# Mutations in a minibinder against a Bacillaceae effector-binding protein

The target was a transcription activator effector-binding protein from Bacillaceae.

Target sequence: MTLKYIKEESRTLIGFHILCSEAAYGKEIASASRVLSKEFPASTCQIGAFIPGPCEKDEDGYWLGVPLEEAGEKRAGMSVLTIPAQTYAVMTHTGSGVDIRRTYETLHSIMDVNGYERIFTSFCMEVYRRWGNQEELVVDLYEPVAAKGDILHD

Starting minibinder sequence: MDKNYFFRYEYDDGSEVIFIVTVHEDGSVTVEIEEPPGFKDKEAALKHLEERARRVAKHVGNPEVALRILKEIRELLQ

Predicted complex (target, then binder):
Amino acid sequence: MTLKYIKEESRTLIGFHILCSEAAYGKEIASASRVLSKEFPASTCQIGAFIPGPCEKDEDGYWLGVPLEEAGEKRAGMSVLTIPAQTYAVMTHTGSGVDIRRTYETLHSIMDVNGYERIFTSFCMEVYRRWGNQEELVVDLYEPVAAKGDILHD
Amino acid sequence: MDKNYFFRYEYDDGSEVIFIVTVHEDGSVTVEIEEPPGFKDKEAALKHLEERARRVAKHVGNPEVALRILKEIRELLQ
Repeated sequence: MTLKYIKEESRTLIGFHILCSEAAYGKEIASASRVLSKEFPASTCQIGAFIPGPCEKDEDGYWLGVPLEEAGEKRAGMSVLTIPAQTYAVMTHTGSGVDIRRTYETLHSIMDVNGYERIFTSFCMEVYRRWGNQEELVVDLYEPVAAKGDILHD
Repeated sequence: MDKNYFFRYEYDDGSEVIFIVTVHEDGSVTVEIEEPPGFKDKEAALKHLEERARRVAKHVGNPEVALRILKEIRELLQ
């Protein structure tokens, strides 16, 4: 496992917006990924995005898509999400999907020690580089961060 | 602008049906089947998807959307 701090430019995803119960997301995302792979068989990644904390109504749920530059054009019936430019702490998860939570725990621990805090109101990204087999995922976890003391509080 | 949602239902045999639900700016709804449904128990699917439809209605701020979604799904499932 490696941890990097990366500033990403704004990006746009083309795909599906999933809005379901917490317990259902695993199966919903897997099904959306299969459909997305049929629609974009040449895509090099799939990207999940969600806001873990408070968000606007239209920001709720989970988006799964491909980068706009790989999609080429918006498809009928697909959702579009534009993720703002943001600095992230990044850690790669390799293995079973059920273990991603442990990788997030490691990510959060290291970034805290390194003087960063989570931005709960910004999109997290999950950049899948290998998918389809839930026991053999390769996914980069992008956690939005700021240096401690830089986040304004009301 | 249109909002699009991914709906899924899994039958007891492990097969699934997938709908793409579009809520238009005027509050009308279009639903398309993404995965072929086969001839399956429509009542179980509708009962399961009622909560999904209510979530979308709340999300878009129009309670009538839930009934419109379920009507469209019912017609697609026959």

None of these binders was made or assayed, and all structures and effects on binding are predictions.

## The first strand and its neighbours

The first design introduced Tyr5Arg into the starting binder, which served as the reference, and predicted binding moved sharply downward. Tyr5, on the binder's first strand, had rested against target His17 and Leu19. With arginine there, the binder could not be placed reliably on the target. A flexible, charged side chain was presumably a poor substitute for a flat ring on this partly hydrophobic surface.

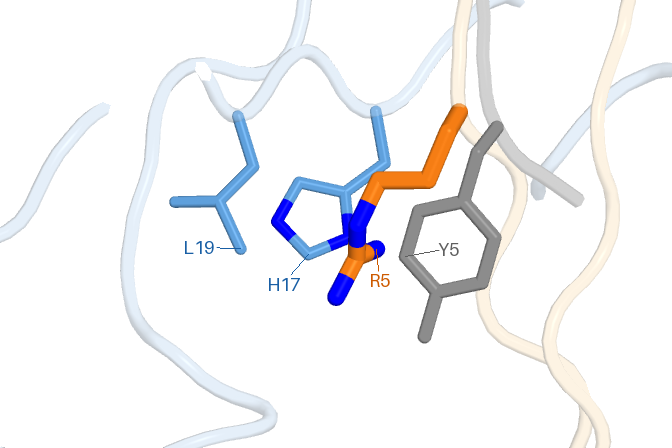
Tyr5Arg beside target His17 and Leu19, with the old side chain in gray, the new one in orange and target residues in blue. Dashes in these pictures mark polar contacts in a single prediction; some don't hold up in repeat predictions, and the text doesn't count them.

Following Tyr5Thr, Glu16Tyr and Glu34Met, the complex showed greatly impaired predicted binding, and its geometry became uncertain. Threonine offered much less surface than the tyrosine that had covered target His17 and Leu19. Binder Glu16, on the second strand, had hydrogen-bonded to target Ser31 and formed a salt bridge with Arg34, which a neutral tyrosine could not reproduce. Binder Glu34, on the third strand, had touched target Val35 near the like-charged Glu39. Any relief from removing that charge could not be separated from the other changes.

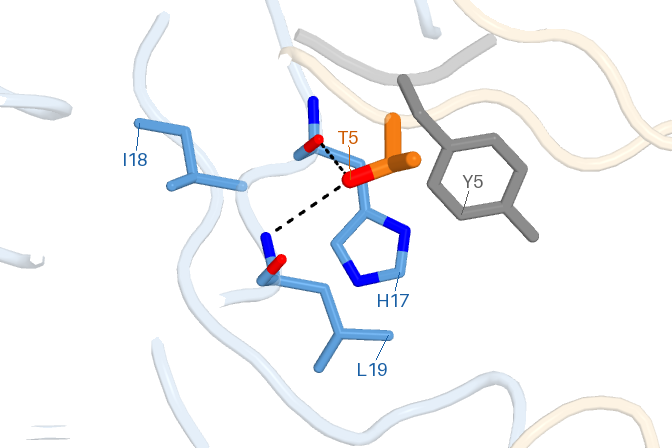
Tyr5Thr with target His17, Ile18 and Leu19.

For predicted binding, the combination of Asn4Arg, Ile18Gln and His59Tyr was very harmful, leaving no dependable model of the complex. Binder Asn4 had fitted against the target's Gly77–Ser79 loop and hydrogen-bonded to the Met78 backbone. Binder Ile18 had only grazed target Ser31 and Val35, while His59, on the first helix, had contacted target Leu19, Lys57 and Asp58. Larger side chains at positions 4 and 59 may have crowded these sites, although no single mutation could be blamed.

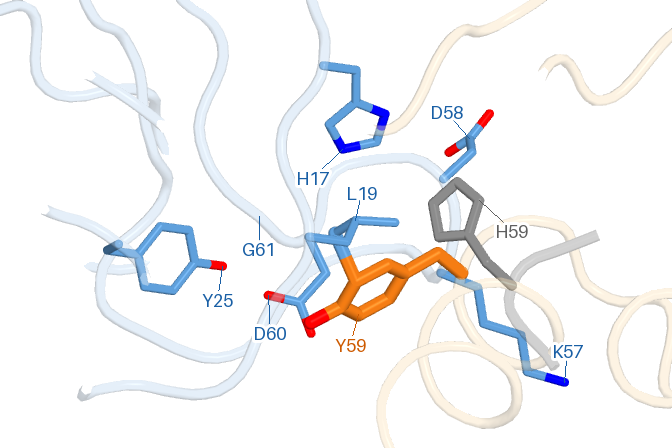
His59Tyr among target residues including His17, Leu19, Lys57 and Asp58.

With Glu10Arg alone, the predicted direction of binding was steeply downward. Binder Glu10, further along the first strand, had formed a salt bridge with Lys27 on a target helix, and the mutant had no well-defined bound position. The likely cause was charge reversal, which would turn an attraction into a repulsion.

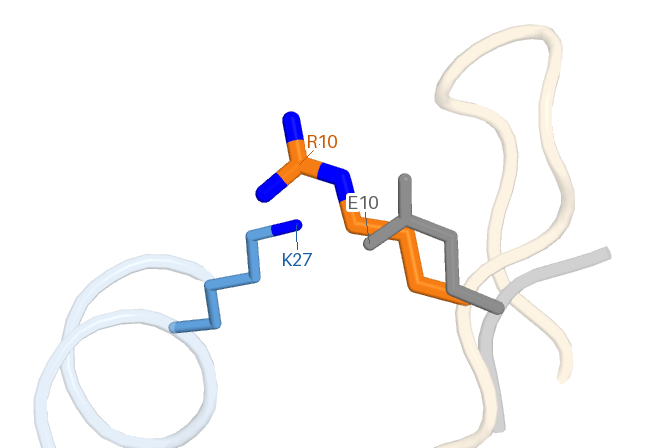
Glu10Arg near target Lys27, with the variant superimposed on the reference pose.

## The first helix and adjoining contacts

After Glu10Lys, Arg52Asn and Arg55His, predicted binding was severely impaired, and again no trustworthy complex emerged. Lysine repeated the charge reversal opposite target Lys27. On the binder's first helix, Arg52 had hydrogen-bonded to the backbone of target Leu19, touched Cys20 and paired with Glu28, while Arg55 had lain against Leu19 and Cys20. Both replacements were shorter and largely uncharged. Given the effect of Glu10Arg, however, position 10 might have accounted for the loss by itself.

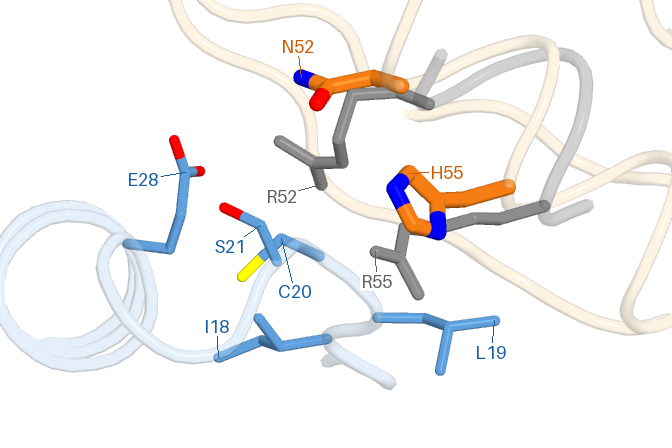
Arg55His and Arg52Asn with target Ile18, Leu19, Cys20, Ser21 and Glu28.

The single mutation His59Asn was beneficial for predicted binding, and this design became the reference. Asparagine kept the histidine's contact with target Leu19 and its hydrogen bond to the Lys57 backbone, but no longer pressed against Lys57 and Asp58. Since no contact was added, the gain may have come from a smaller polar group making the same hydrogen bond with less crowding.

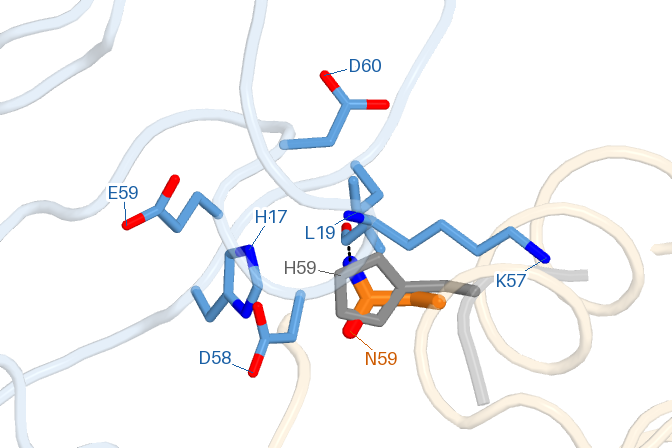
His59Asn with target His17, Leu19 and Lys57 through Asp60.

Asn4Ile, Ile20Phe and Asn59Lys together sent predicted binding downward from this new reference. Isoleucine at position 4 retained the main-chain hydrogen bond to target Ser79, but lost both the contact and the hydrogen bond with Met78. Phe20, on the binder's second strand, still met target Phe16 but no longer Gly77. Lys59 exchanged the bond to the target Lys57 backbone for a salt bridge with Asp60. Elsewhere, binder Glu35 lost its salt bridges to target Arg34 and Lys38. The new charge pair apparently did not offset these losses.

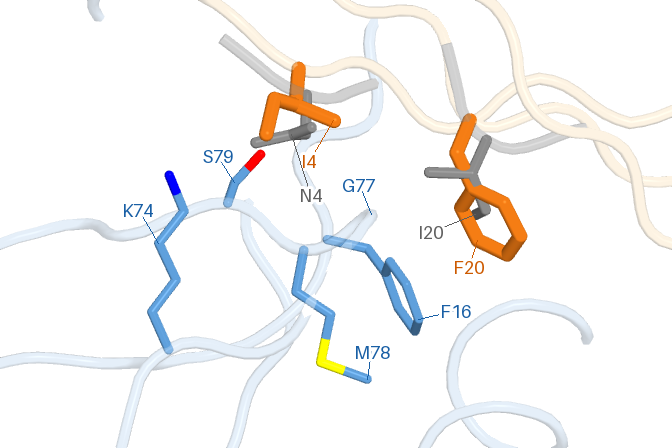
Asn4Ile and Ile20Phe with target Phe16, Lys74, Gly77, Met78 and Ser79.

Following Arg52Lys, Lys58Arg and Asn59Leu, the complex showed weaker predicted binding. Lys52 preserved most of the arginine's interactions, including the salt bridge to target Glu28, and binder position 58 went from a marginal contact with target Lys57 to no persistent one. Leu59 lay against target Leu19 and Asp58, but its side chain could not hydrogen-bond to the Lys57 backbone. Binder Arg55 also acquired a salt bridge with target Asp60. The missing hydrogen bond at position 59 was a plausible, though unisolated, cause.

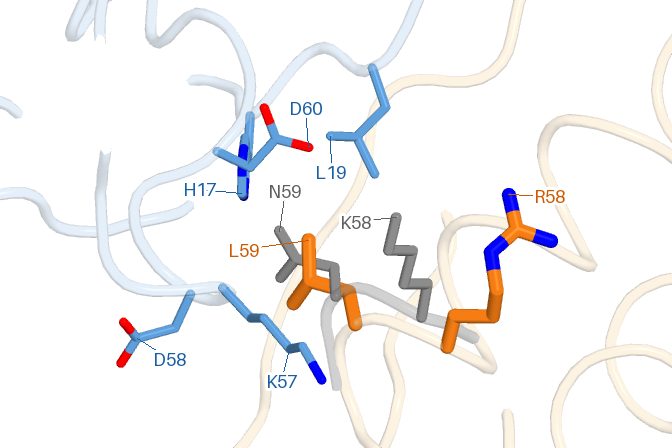
Asn59Leu and Lys58Arg with target His17, Leu19, Lys57, Asp58 and Asp60.

## The surface around target His17 and Leu19

For predicted binding, Lys3Glu, Tyr9Lys and Glu75Lys were jointly beneficial, and all three passed into the reference. Binder Lys3 had formed a salt bridge with target Asp58. Glutamate instead lay against target His17 and hydrogen-bonded to His17, Trp63 and Ser79, a group well suited to a carboxylate acceptor. Binder Asn4 also gained a backbone hydrogen bond with His17, extending the pairing between binder and target strands, although binder Glu35 lost its salt bridges. Positions 9 and 75 had no lasting target contact before or after, so Glu3 was the likeliest contributor, but it was not tested alone.

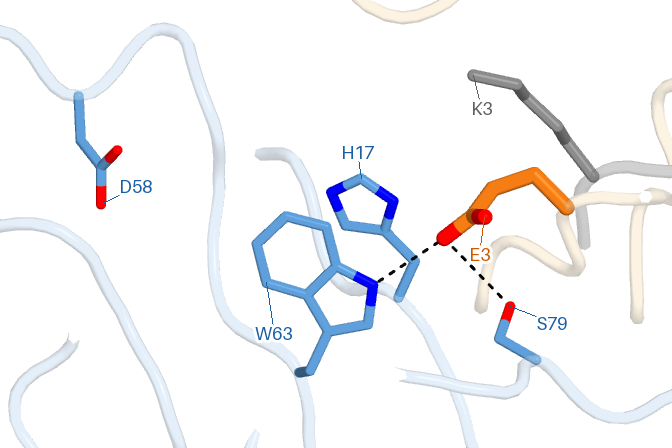
Lys3Glu with target His17, Asp58, Trp63 and Ser79.

The predicted effect of Glu3Tyr, Tyr5Phe and Glu16Tyr on binding was strongly downward, and the binder's placement became unreliable. The design removed both the carboxylate that engaged target His17, Trp63 and Ser79 and the one that engaged Ser31 and Arg34. Phe5 kept the aromatic ring and lacked only the hydroxyl, but beside two such drastic changes its acceptability could not be judged.

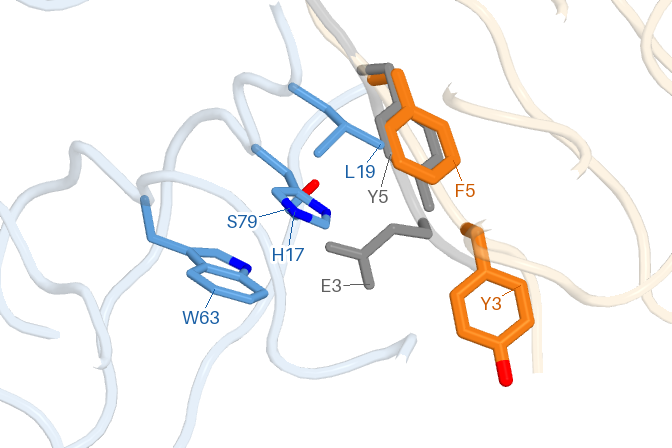
Tyr5Phe and Glu3Tyr with target His17, Leu19, Trp63 and Ser79.

Following Arg55Phe alone, predicted binding was badly impaired. In the reference, binder Arg55 had stretched along the target loop of Leu19, Cys20 and Ser21, whereas the mutant yielded no credible bound arrangement. A rigid ring may have been unable to follow the loop as arginine's flexible chain did. It also removed a positive charge near the target's acidic Asp58–Asp60 segment.

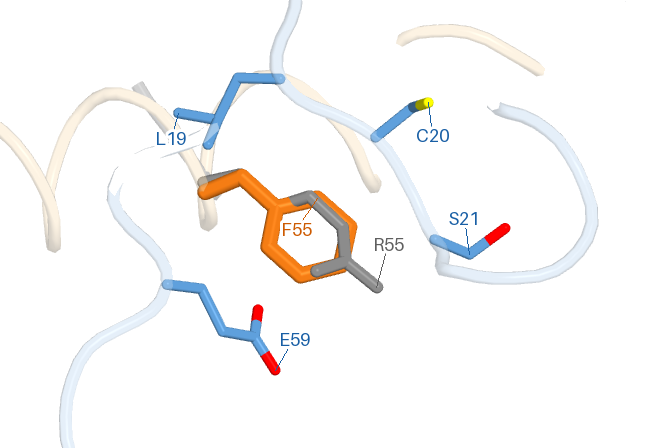
Arg55Phe with target Leu19, Cys20, Ser21 and Glu59.

Glu3Leu, Arg52Ile and Asn59Lys were together very harmful to predicted binding. A complex could still be modelled, but neither Leu3 nor Ile52 stayed in contact with the target. The hydrogen bonds at position 3 disappeared, as did the links from position 52 to target Leu19, Cys20 and Glu28. Lys59 touched target Leu19 but lacked the asparagine's hydrogen bond, which in this reference went to the backbone of target Glu59. Binder Arg8 also lost a salt bridge to target Glu28. Hydrophobic side chains appeared to be poor replacements at these polar sites.

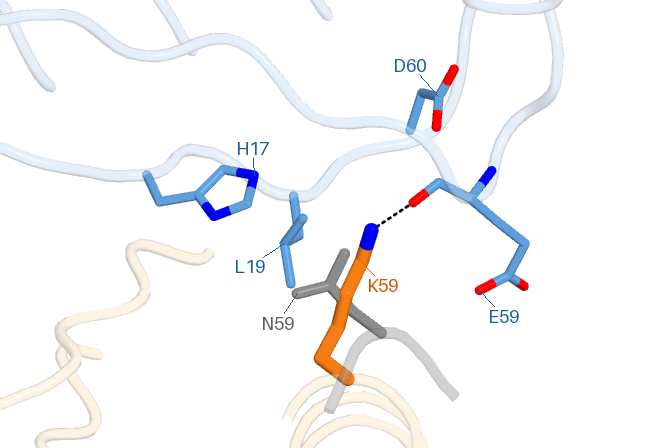
Asn59Lys with target His17, Leu19, Glu59 and Asp60.

Phe6Ser, Arg8Lys and Arg52Met drove predicted binding far downward, with no convincing pose remaining. Binder Phe6 had nestled between target Phe16 and the helix residues Ser31, Ala32 and Val35, a space that serine was probably too small to fill. Binder Arg8 had lain along target Lys27, Glu28 and Ser31, pairing with Glu28. Lysine conserved that charge, but methionine at position 52 could not maintain the other salt bridge to Glu28. The individual costs remained unresolved.

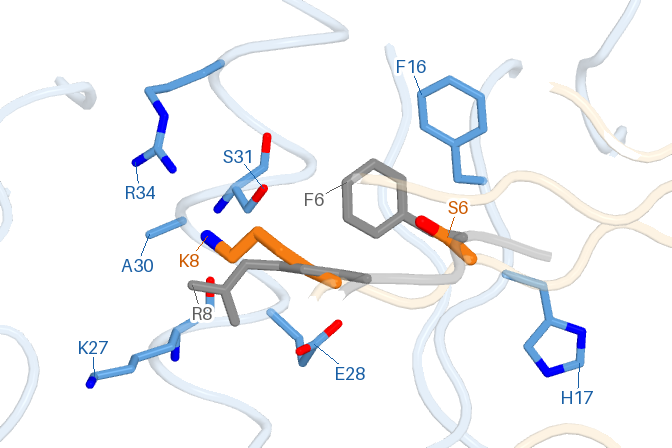
Phe6Ser and Arg8Lys, with the variant superimposed on the reference pose, near target residues including Phe16, Glu28 and Ser31.

## The amino terminus and the target's Gly77–Ser79 loop

With Asn4Ser, the complex showed improved predicted binding, and the mutation was carried forward. Serine preserved the main-chain hydrogen bonds to target His17 and Ser79, the close fit against Gly77 and Met78, and the bond to the Met78 backbone. It added a hydrogen bond to the Gly77 backbone, although later models did not retain this. A short hydroxyl-bearing side chain probably fitted the loop more comfortably than the amide had.

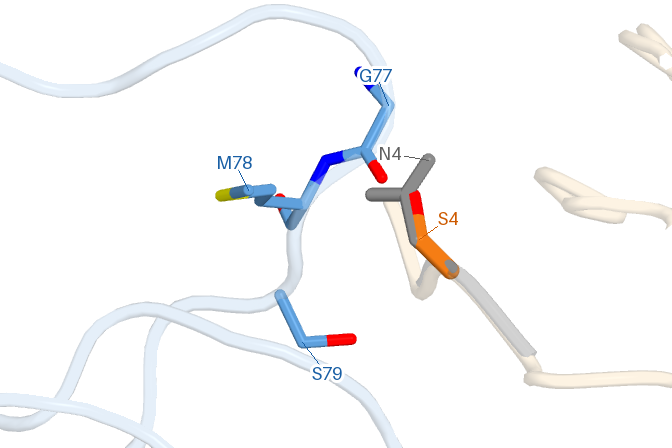
Asn4Ser with target Gly77, Met78 and Ser79.

For predicted binding, Met1Ser, Pro36Leu and Leu70Met were beneficial, and the reference took up all three. Binder Met1 had only brushed target Val80, and none of the new residues, whether in the loops or the second helix, held a steady target contact. Binder Arg8 no longer lay close to the like-charged target Arg34, but otherwise the contacts did not explain the gain.

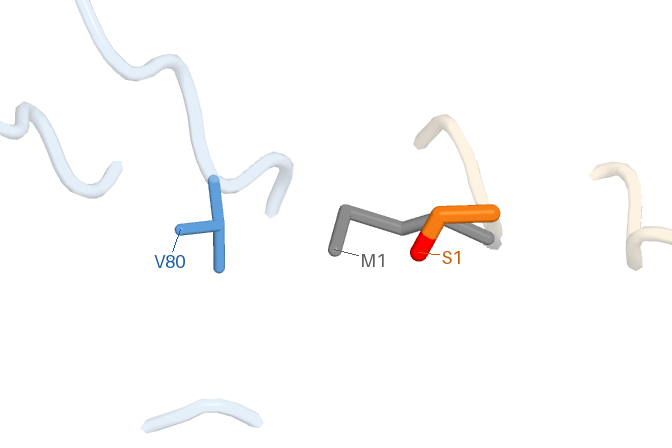
Met1Ser beside target Val80.

With Glu3Arg, Ser4Asn and Ile33Leu, predicted binding turned sharply downward. Binder Arg3 reached the backbone of target Asp58 and gave up the network with His17, Trp63 and Ser79. Asn4 stayed against the target loop but lacked serine's hydrogen bonds to the His17 and Met78 backbones. Binder position 33 made no sustained target contact in either form. The result agreed with a preference for Glu3 and Ser4, without dividing the loss between them.

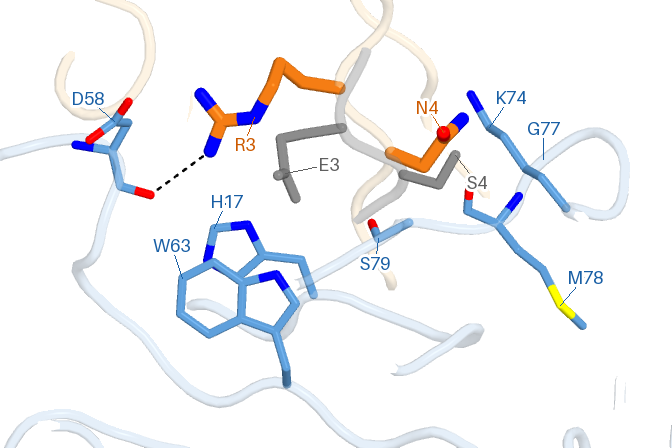
Ser4Asn and Glu3Arg with target residues including His17, Asp58, Trp63, Met78 and Ser79.

Following Ser4His, predicted binding was greatly impaired, and the binder had no reliable position on the target. Serine had sat tightly against target Gly77 and Met78, between main-chain hydrogen bonds to His17 and Ser79. An imidazole ring was probably too bulky for this space, consistent with the earlier gain from shrinking asparagine to serine.

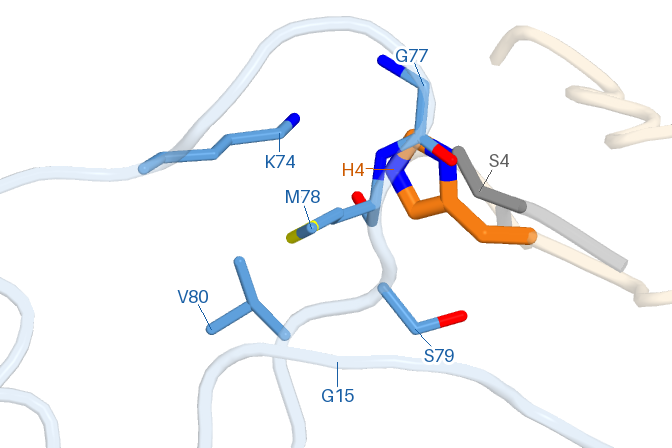
Ser4His with target Gly15, Lys74 and Gly77 through Val80.

## The interface as a whole

The best design was the reference obtained with Met1Ser, Pro36Leu and Leu70Met, which also carried His59Asn, Lys3Glu, Tyr9Lys, Glu75Lys and Asn4Ser. Its interface was modelled with confidence, and its predicted binding was far better than that of the starting binder.

Final sequence: SDESYFFRKEYDDGSEVIFIVTVHEDGSVTVEIEELPGFKDKEAALKHLEERARRVAKNVGNPEVALRIMKEIRKLLQ

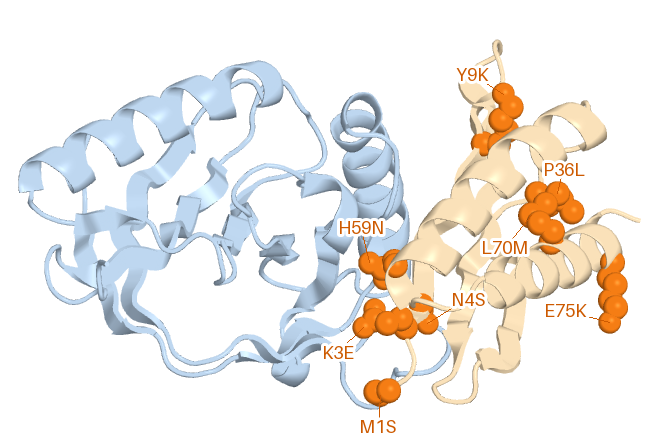
The final complex, with the target in pale blue, the binder in pale orange and side chains that differ from the start as orange spheres.

The predictions favored a binder whose first strand paired with the target backbone at His17 and carried much of the interface. Along that strand, they favored glutamate at position 3 for target His17, Trp63 and Ser79, and a small polar serine at position 4 for the Gly77–Ser79 loop. Tyr5 covered target His17 and Leu19, and Phe6 filled the space between target Phe16 and the helix. Complementary charges completed the strand, with binder Arg8 facing target Glu28 and binder Glu10 facing target Lys27.

On the second strand, the preferred models kept Glu16 for target Ser31 and Arg34, and Ile20 for target Phe16 and Gly77. On the first helix, they favored long, flexible arginines at positions 52 and 55 along the target's Leu19–Ser21 loop, and a compact asparagine at position 59 that could hydrogen-bond to the target backbone.

The clearest changes to avoid, each predicted to be harmful alone, were a bulky histidine at position 4, arginine at position 5 or 10, and phenylalanine at position 55. With less certainty, because they appeared only in combination, the predictions also disfavored shrinking Phe6 and replacing the charged or hydrogen-bonding groups at positions 3, 16, 52 and 59 with hydrophobic ones.